The starting design is a helical minibinder of 74 residues, set against several strands and neighbouring loops of a phosphatidylethanolamine-binding protein from the Asgard group.

Target: MRLWSNDFTEGQPIPDQCAHENENTSPHLEWDDAPVGTRSFALICSDSDARKKGWLHWLVHGIPSEVREISSGAPVPGIEVENDFGKATWCGPAPRSGTHRYFFTLYALSVPSLEGVKKTDFKKLCEKYSIDSADTMGVYTKK

Starting design: MPELTPEQEALLAEQERRIEEWAAEGLSSDEIRRRARRLQREEAISLPVEVFLVIEERLVAFFKEVVGEDLRSR

Here is the predicted structure of the unmutated complex.
Amino acid sequence: MRLWSNDFTEGQPIPDQCAHENENTSPHLEWDDAPVGTRSFALICSDSDARKKGWLHWLVHGIPSEVREISSGAPVPGIEVENDFGKATWCGPAPRSGTHRYFFTLYALSVPSLEGVKKTDFKKLCEKYSIDSADTMGVYTKK
Amino acid sequence: MPELTPEQEALLAEQERRIEEWAAEGLSSDEIRRRARRLQREEAISLPVEVFLVIEERLVAFFKEVVGEDLRSR
């Protein structure tokens, strides 16, 4: 499985319009090579440079198994879970200082959704039901 | 740009050696890319972001030299 964005190249800056303090536009994401047996996808966006355990920016599960793309700024075809901003939506990059790495991880799941999942168990349940995963990374610098 | 410490240079050199080894073993460019990206993520993610980005840039150049392709490619 491969994951990419048309809005930024691997390891390169995430556009300013995606940032939390700007337009807060969710980035385009696209993937391919999902394994046979995929019942849904789940997505995590985290800032790996914030706090010891990272900072969660986007938590989505129950993306239908036929979906291969989330368009920039579009409603995600899935169930959004409350992130570390206290919101069940994309909250864009908001580094307090310097440059932070933002990891997007897509899980191909053997179940149709993570019913009843909360922020604290989200990654654990993704890993429990994962049959494949892929990630991509962009950076954002405090303006 | 930060100067890599001797330990960080050794990390980069080991990743470069692994890429050369996989190319010599006849692995496809897609498989070498997948392994190289995973190795960088597992071994370099704990480094300061500026150091991580320097290592990535040097690995992109090295990968192009040895494999003939872009490490950042899809």

From binder helix 2, R37 and R41 form salt bridges with target E10, and R41 also reaches target D135 and F103. In the next loop, the backbones of I45 and L47 hydrogen-bond to target R101. Helix 3 lays V49 and F52 across target T99, R101 and M137, while the tail residues R72 and R74 meet the target's N-terminal region. However plausible they seem, all structures and binding effects here are computed, not measured.

## Step 1: R37Q/L47N

The first step evaluates R37Q/L47N, and the result is predicted to bind far more loosely than the starting design. Binder R37 had paired with target E10, and the L47 backbone with target R101. The variant cannot be placed reliably on the target, and neither mutation can be blamed alone. The starting design remains the current lead.

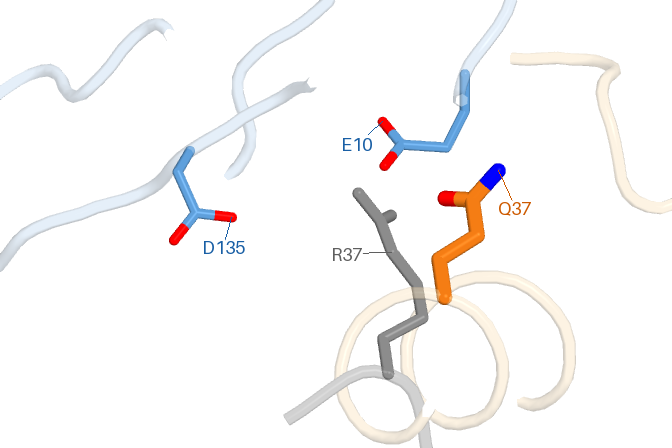
R37Q beside target E10 and D135, with the old side chain gray, the new one orange and target residues blue. The close-ups each come from a single predicted structure, whose polar contacts are dashed; the text follows the consensus of the predictions, so the two can differ.

## Step 2: Q40Y

The Q40Y variant looks, in prediction, like a far better binder and becomes the current lead. Neither side chain makes a lasting target contact from this helix 2 position. However, binder R37 gains a salt bridge to target D135, and binder S73 gains hydrogen bonds to target L3 and E10, while binder L47 and R74 lose backbone bonds. The larger ring may act indirectly, adjusting how the binder sits.

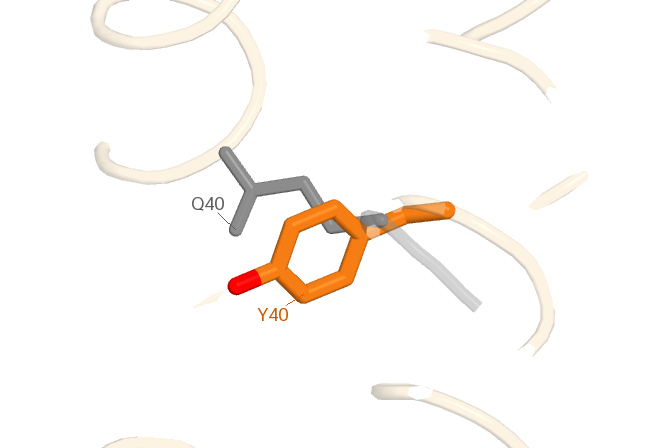
Q40Y, with no target residue near enough to draw.

## Step 3: E56I

Once E56I is made, the binder is expected to grip about as tightly as the current lead, which stays. Isoleucine removes a helix 3 charge lying near the like-charged target E10, but only grazes target M137. The binder shifts, and its R37 loses the bridge to target D135, perhaps cancelling any relief from repulsion.

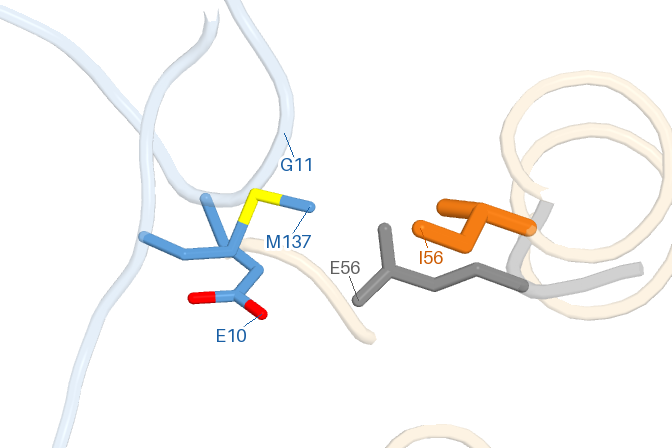
E56I near target E10, G11 and M137.

## Step 4: L39F/V60R

This step tests L39F/V60R, giving a binder predicted to be tighter, and both mutations are kept. Neither position holds the target before or after. Elsewhere, binder Y40 meets target F103, binder I45 meets target S48, and binder L47 regains its bond to target R101, although binder R41 and S73 lose bonds to target E10. The benefit appears indirect.

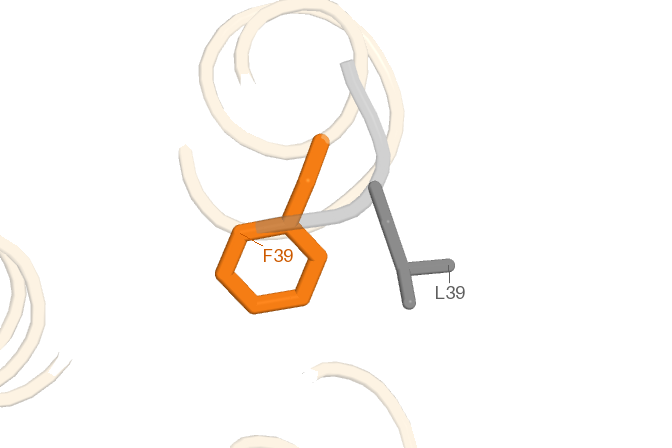
L39F, with no target residue within drawing range.

## Step 5: Q8E/E56F

As modelled, Q8E/E56F looks like a better binder than the current lead and replaces it. Position 8, in helix 1, has no stable target contact, but F56 now rests against target E10 and G11. Since isoleucine also removed the charge without a net gain, the ring's broader surface may be what counts, though Q8E could contribute.

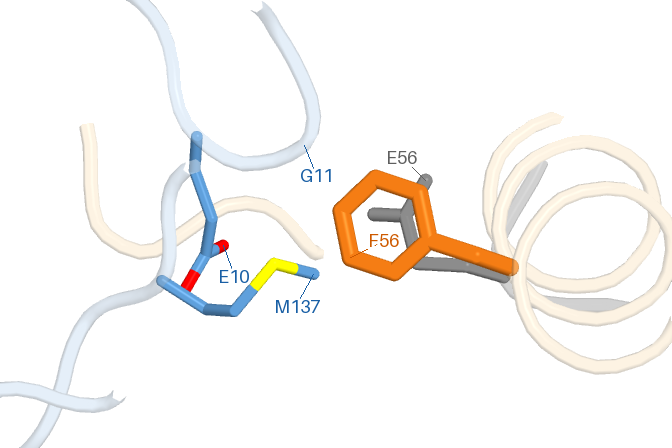
E56F with target E10, G11 and M137.

## Step 6: V66E

With V66E in place, the computed grip is about the same as the current lead's. Neither valine nor glutamate engages the target from this part of helix 3, which probably explains why the charge is tolerated. The mutation is not retained.

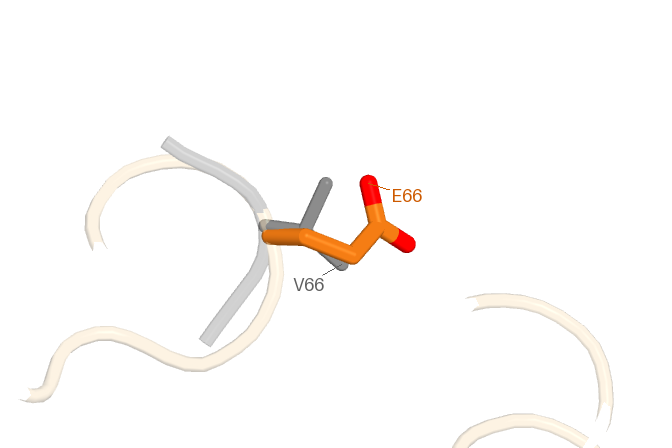
V66E, with no target residue close enough to show.

## Step 7: I45W/F56E

Under evaluation is I45W/F56E, and the predicted binding is far looser, so the current lead stands. Binder I45 had fitted against target S48 and F103, and binder F56 against target E10 and G11. Now no dependable bound arrangement emerges. Tryptophan may crowd the loop's site, and glutamate may restore repulsion from target E10, but these effects cannot be separated.

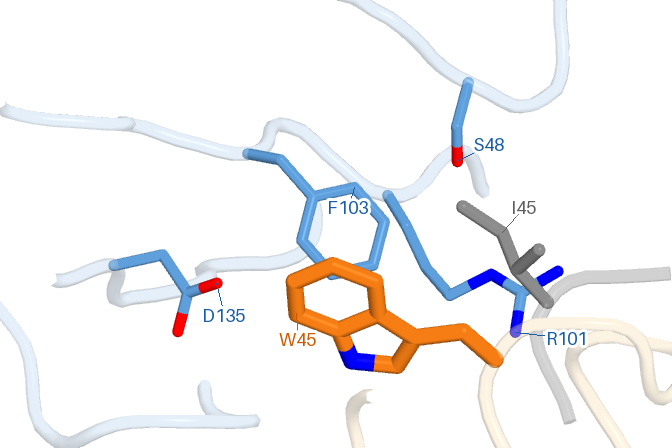
I45W among target S48, R101, F103 and D135.

## Step 8: I45E/S73Y

The I45E/S73Y variant looks like a better binder in the calculation and is carried forward. Binder E45 preserves isoleucine's contacts with target S48, R101 and F103, while its polar end adds a hydrogen bond to that serine. In the tail, Y73 trades hydrogen bonds for packing against target R2 and L3, and binder R72 gains a bond to the backbone of target E10. Either mutation could supply the gain.

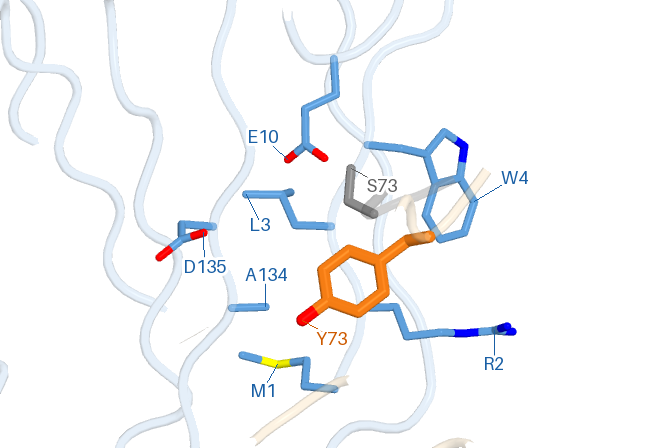
S73Y with target residues including R2, L3, W4 and E10.

## Step 9: R72N/Y73W

Once R72N/Y73W is made, the binder is predicted to grip more loosely than the current lead, and the pair is dropped. The shorter N72 still touches target E10 but loses the bond to its backbone and the contact with target T9. Binder W73 keeps target R2 but releases L3. Together these suggest a less securely seated tail.

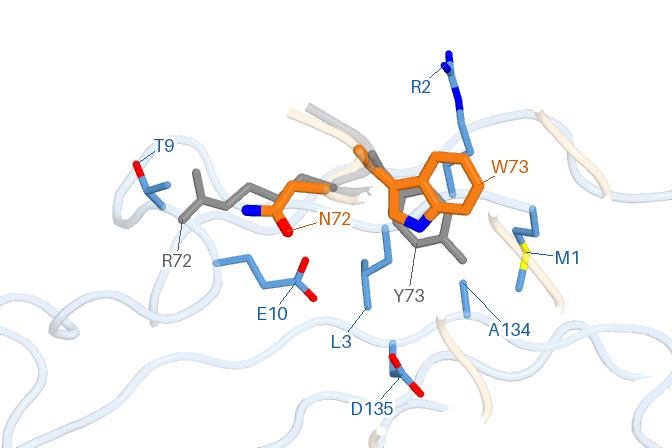
R72N and Y73W with target residues including R2, L3, T9 and E10.

## Step 10: R34Y/E57R

The modelled R34Y/E57R variant looks neither better nor worse than the current lead, which is retained. Binder Y34 turns a marginal contact with target D132 into a hydrogen bond, while R57 gives up a faint contact with target Q12. Binder R72 also loses its bond to target E10, so small gains and losses may balance.

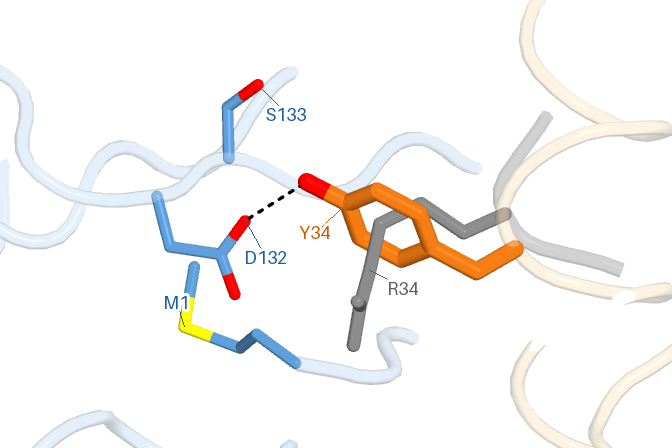
R34Y near target M1, D132 and S133.

## Step 11: E16K/R60W

With E16K/R60W, the expected grip is far looser than the current lead's, and both mutations are discarded. Neither binder position has a persistent target contact before or after, so the contacts leave this large loss unexplained.

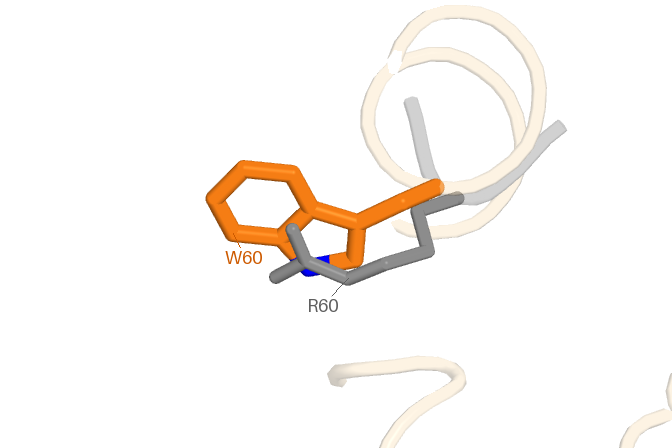
R60W, with no target residue near enough to appear.

## Step 12: R34K/Y73W

Here R34K/Y73W is evaluated, and predicted binding is about as tight as before, leaving the current lead unchanged. Binder K34 forms a salt bridge with target D132. This time binder W73 covers both target R2 and L3 and bonds to the backbone of target D135. Tryptophan can apparently be accommodated, which casts suspicion on R72N in step 9 without isolating it.

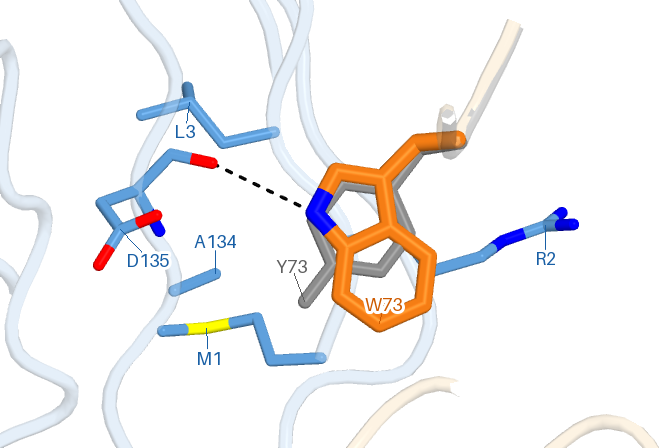
Y73W beside target M1, R2, L3, A134 and D135.

## Step 13: R37S/R72W

In prediction, R37S/R72W looks like a far worse binder and is set aside. Binder R37 had bridged target E10 and D135 and bonded to the latter's backbone, none of which the short, neutral serine does. Binder W72 retains only packing against target E10. The lost charge pairing is a likely cause, though the tail may share responsibility.

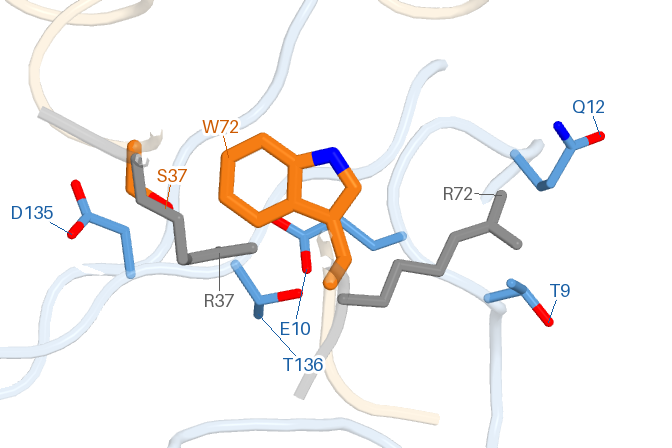
R37S and R72W with target T9, E10, Q12, D135 and T136.

## Step 14: A44D/E45Q

After A44D/E45Q, the binder is expected to hold the target more loosely, so the current lead stays. Binder D44, like alanine, only skims target R101 and forms no salt bridge. Binder Q45 keeps target R101 and F103 but loses S48. A carboxylate may accept that serine's hydrogen bond better than an amide, although D44 could also be costly.

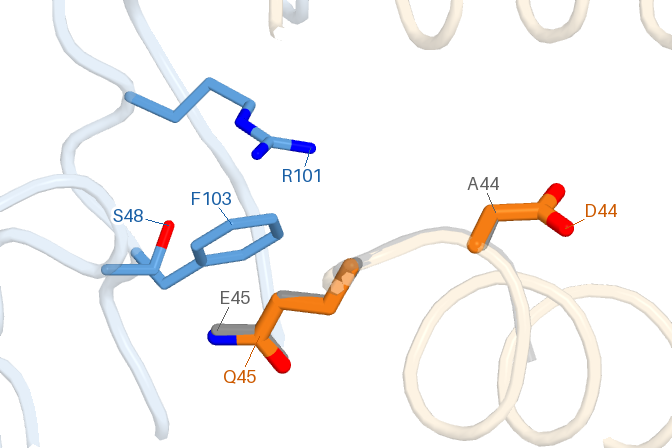
A44D and E45Q near target S48, R101 and F103.

## Step 15: R37N

This step evaluates R37N alone, and the result, predicted to bind far more loosely, is rejected. Asparagine loses the bridges to target E10 and D135. The disruption spreads: binder R41 loses its bonds to target T105 and D135, and binder E45 leaves target F103. This isolates the importance of R37, whose reach and charge appear to anchor the surrounding interface.

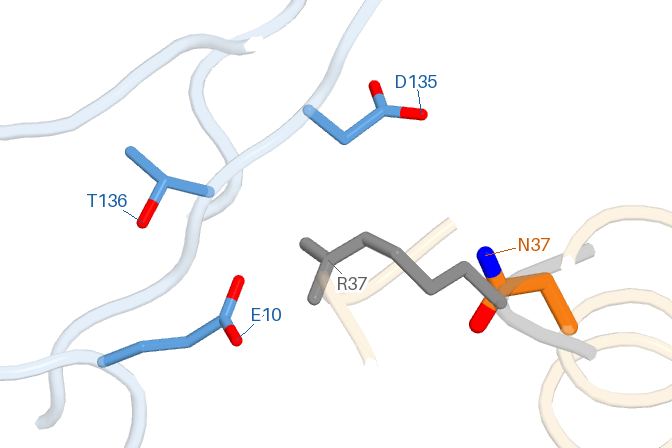
R37N with target E10, D135 and T136.

## Step 16: L47G/E57M

The L47G/E57M variant looks far worse in computed binding and is not kept. Binder G47 preserves the backbone bond to target R101, and M57 loses only a glancing contact with target Q12. Yet binder F56 leaves target G11 and M137, and binder R72 loses its bond to target E10. Glycine may loosen the loop before helix 3, though its effect is not isolated.

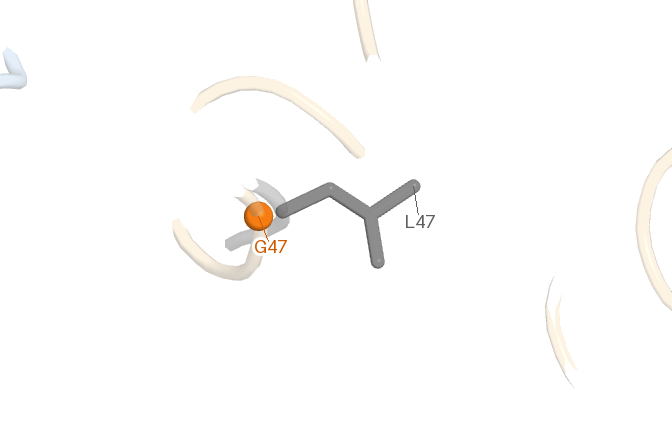
L47G, with no target residue close enough to draw.

## Step 17: E45S/F52D

Once E45S/F52D is made, the predicted grip is far looser, and the current lead holds. Binder S45 no longer engages the target. Binder D52 forms a salt bridge with target R101, but the ring that lay across target R101, F103 and M137 is gone, and the binder sits differently. The new charge pair seems a poor substitute for the combined loss of packing.

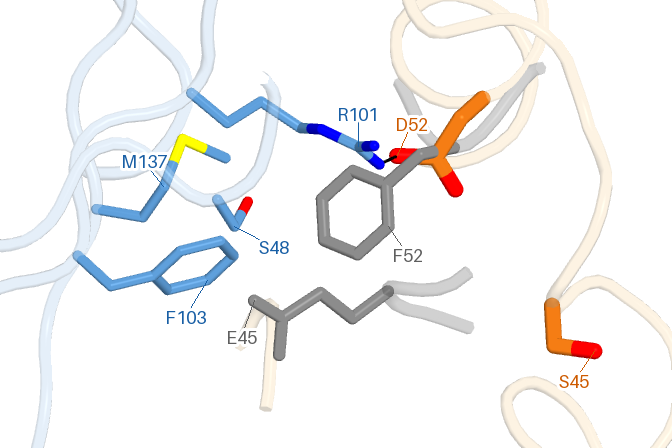
E45S and F52D among target S48, R101, F103 and M137.

## Step 18: V49H

The mutation evaluated is V49H, which is predicted to bind far more loosely and is not adopted. Histidine lies against target T99 and R101, as valine does, and even adds a hydrogen bond to the threonine's backbone. The contacts therefore do not explain the loss, though burying a larger, more polar side chain may be costly.

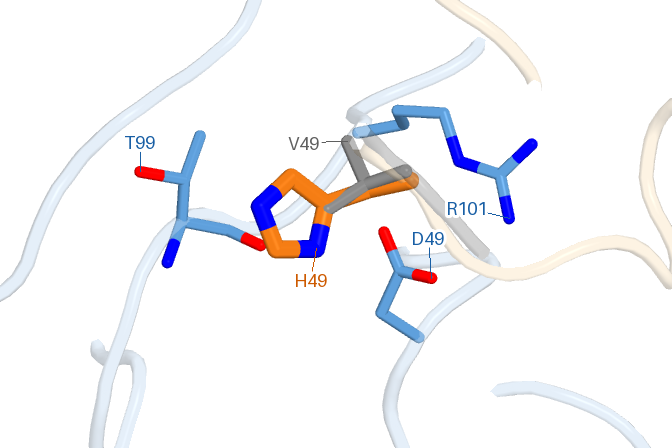
V49H beside target D49, T99 and R101.

## The resulting design

The best design comes from step 8. It carries Q8E/L39F/Q40Y/I45E/E56F/V60R/S73Y and is predicted to bind far better than the start, with a confidently modelled interface.

Final design: MPELTPEEEALLAEQERRIEEWAAEGLSSDEIRRRARRFYREEAESLPVEVFLVIFERLRAFFKEVVGEDLRYR

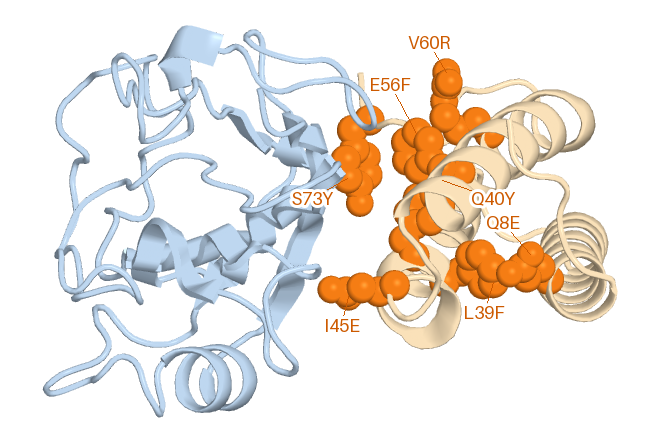
The final complex, with the target pale blue, the binder pale orange and side chains that differ from the start as orange spheres.

## What the target wants

The predictions favor long, positive side chains facing target E10 and D135: above all binder R37, supported by R41. Along target T99, R101, F103 and M137, they favor nonpolar packing, with a compact valine at binder position 49 and phenylalanine at 52, while binder L53 covers target V139.

On the less certain evidence of paired mutations, they favor binder E45 beside target S48, binder F56 over target E10 and G11, leucine at 47, and a tail with arginine at 72 and an aromatic ring at 73. Tyrosine at binder position 40 helps greatly, apparently indirectly.

The predictions argue against short, neutral residues at binder position 37 and histidine at 49, and more tentatively against tryptophan at 45 or 60, glycine at 47 and aspartate at 52. An added hydrogen bond or salt bridge does not by itself ensure better predicted binding.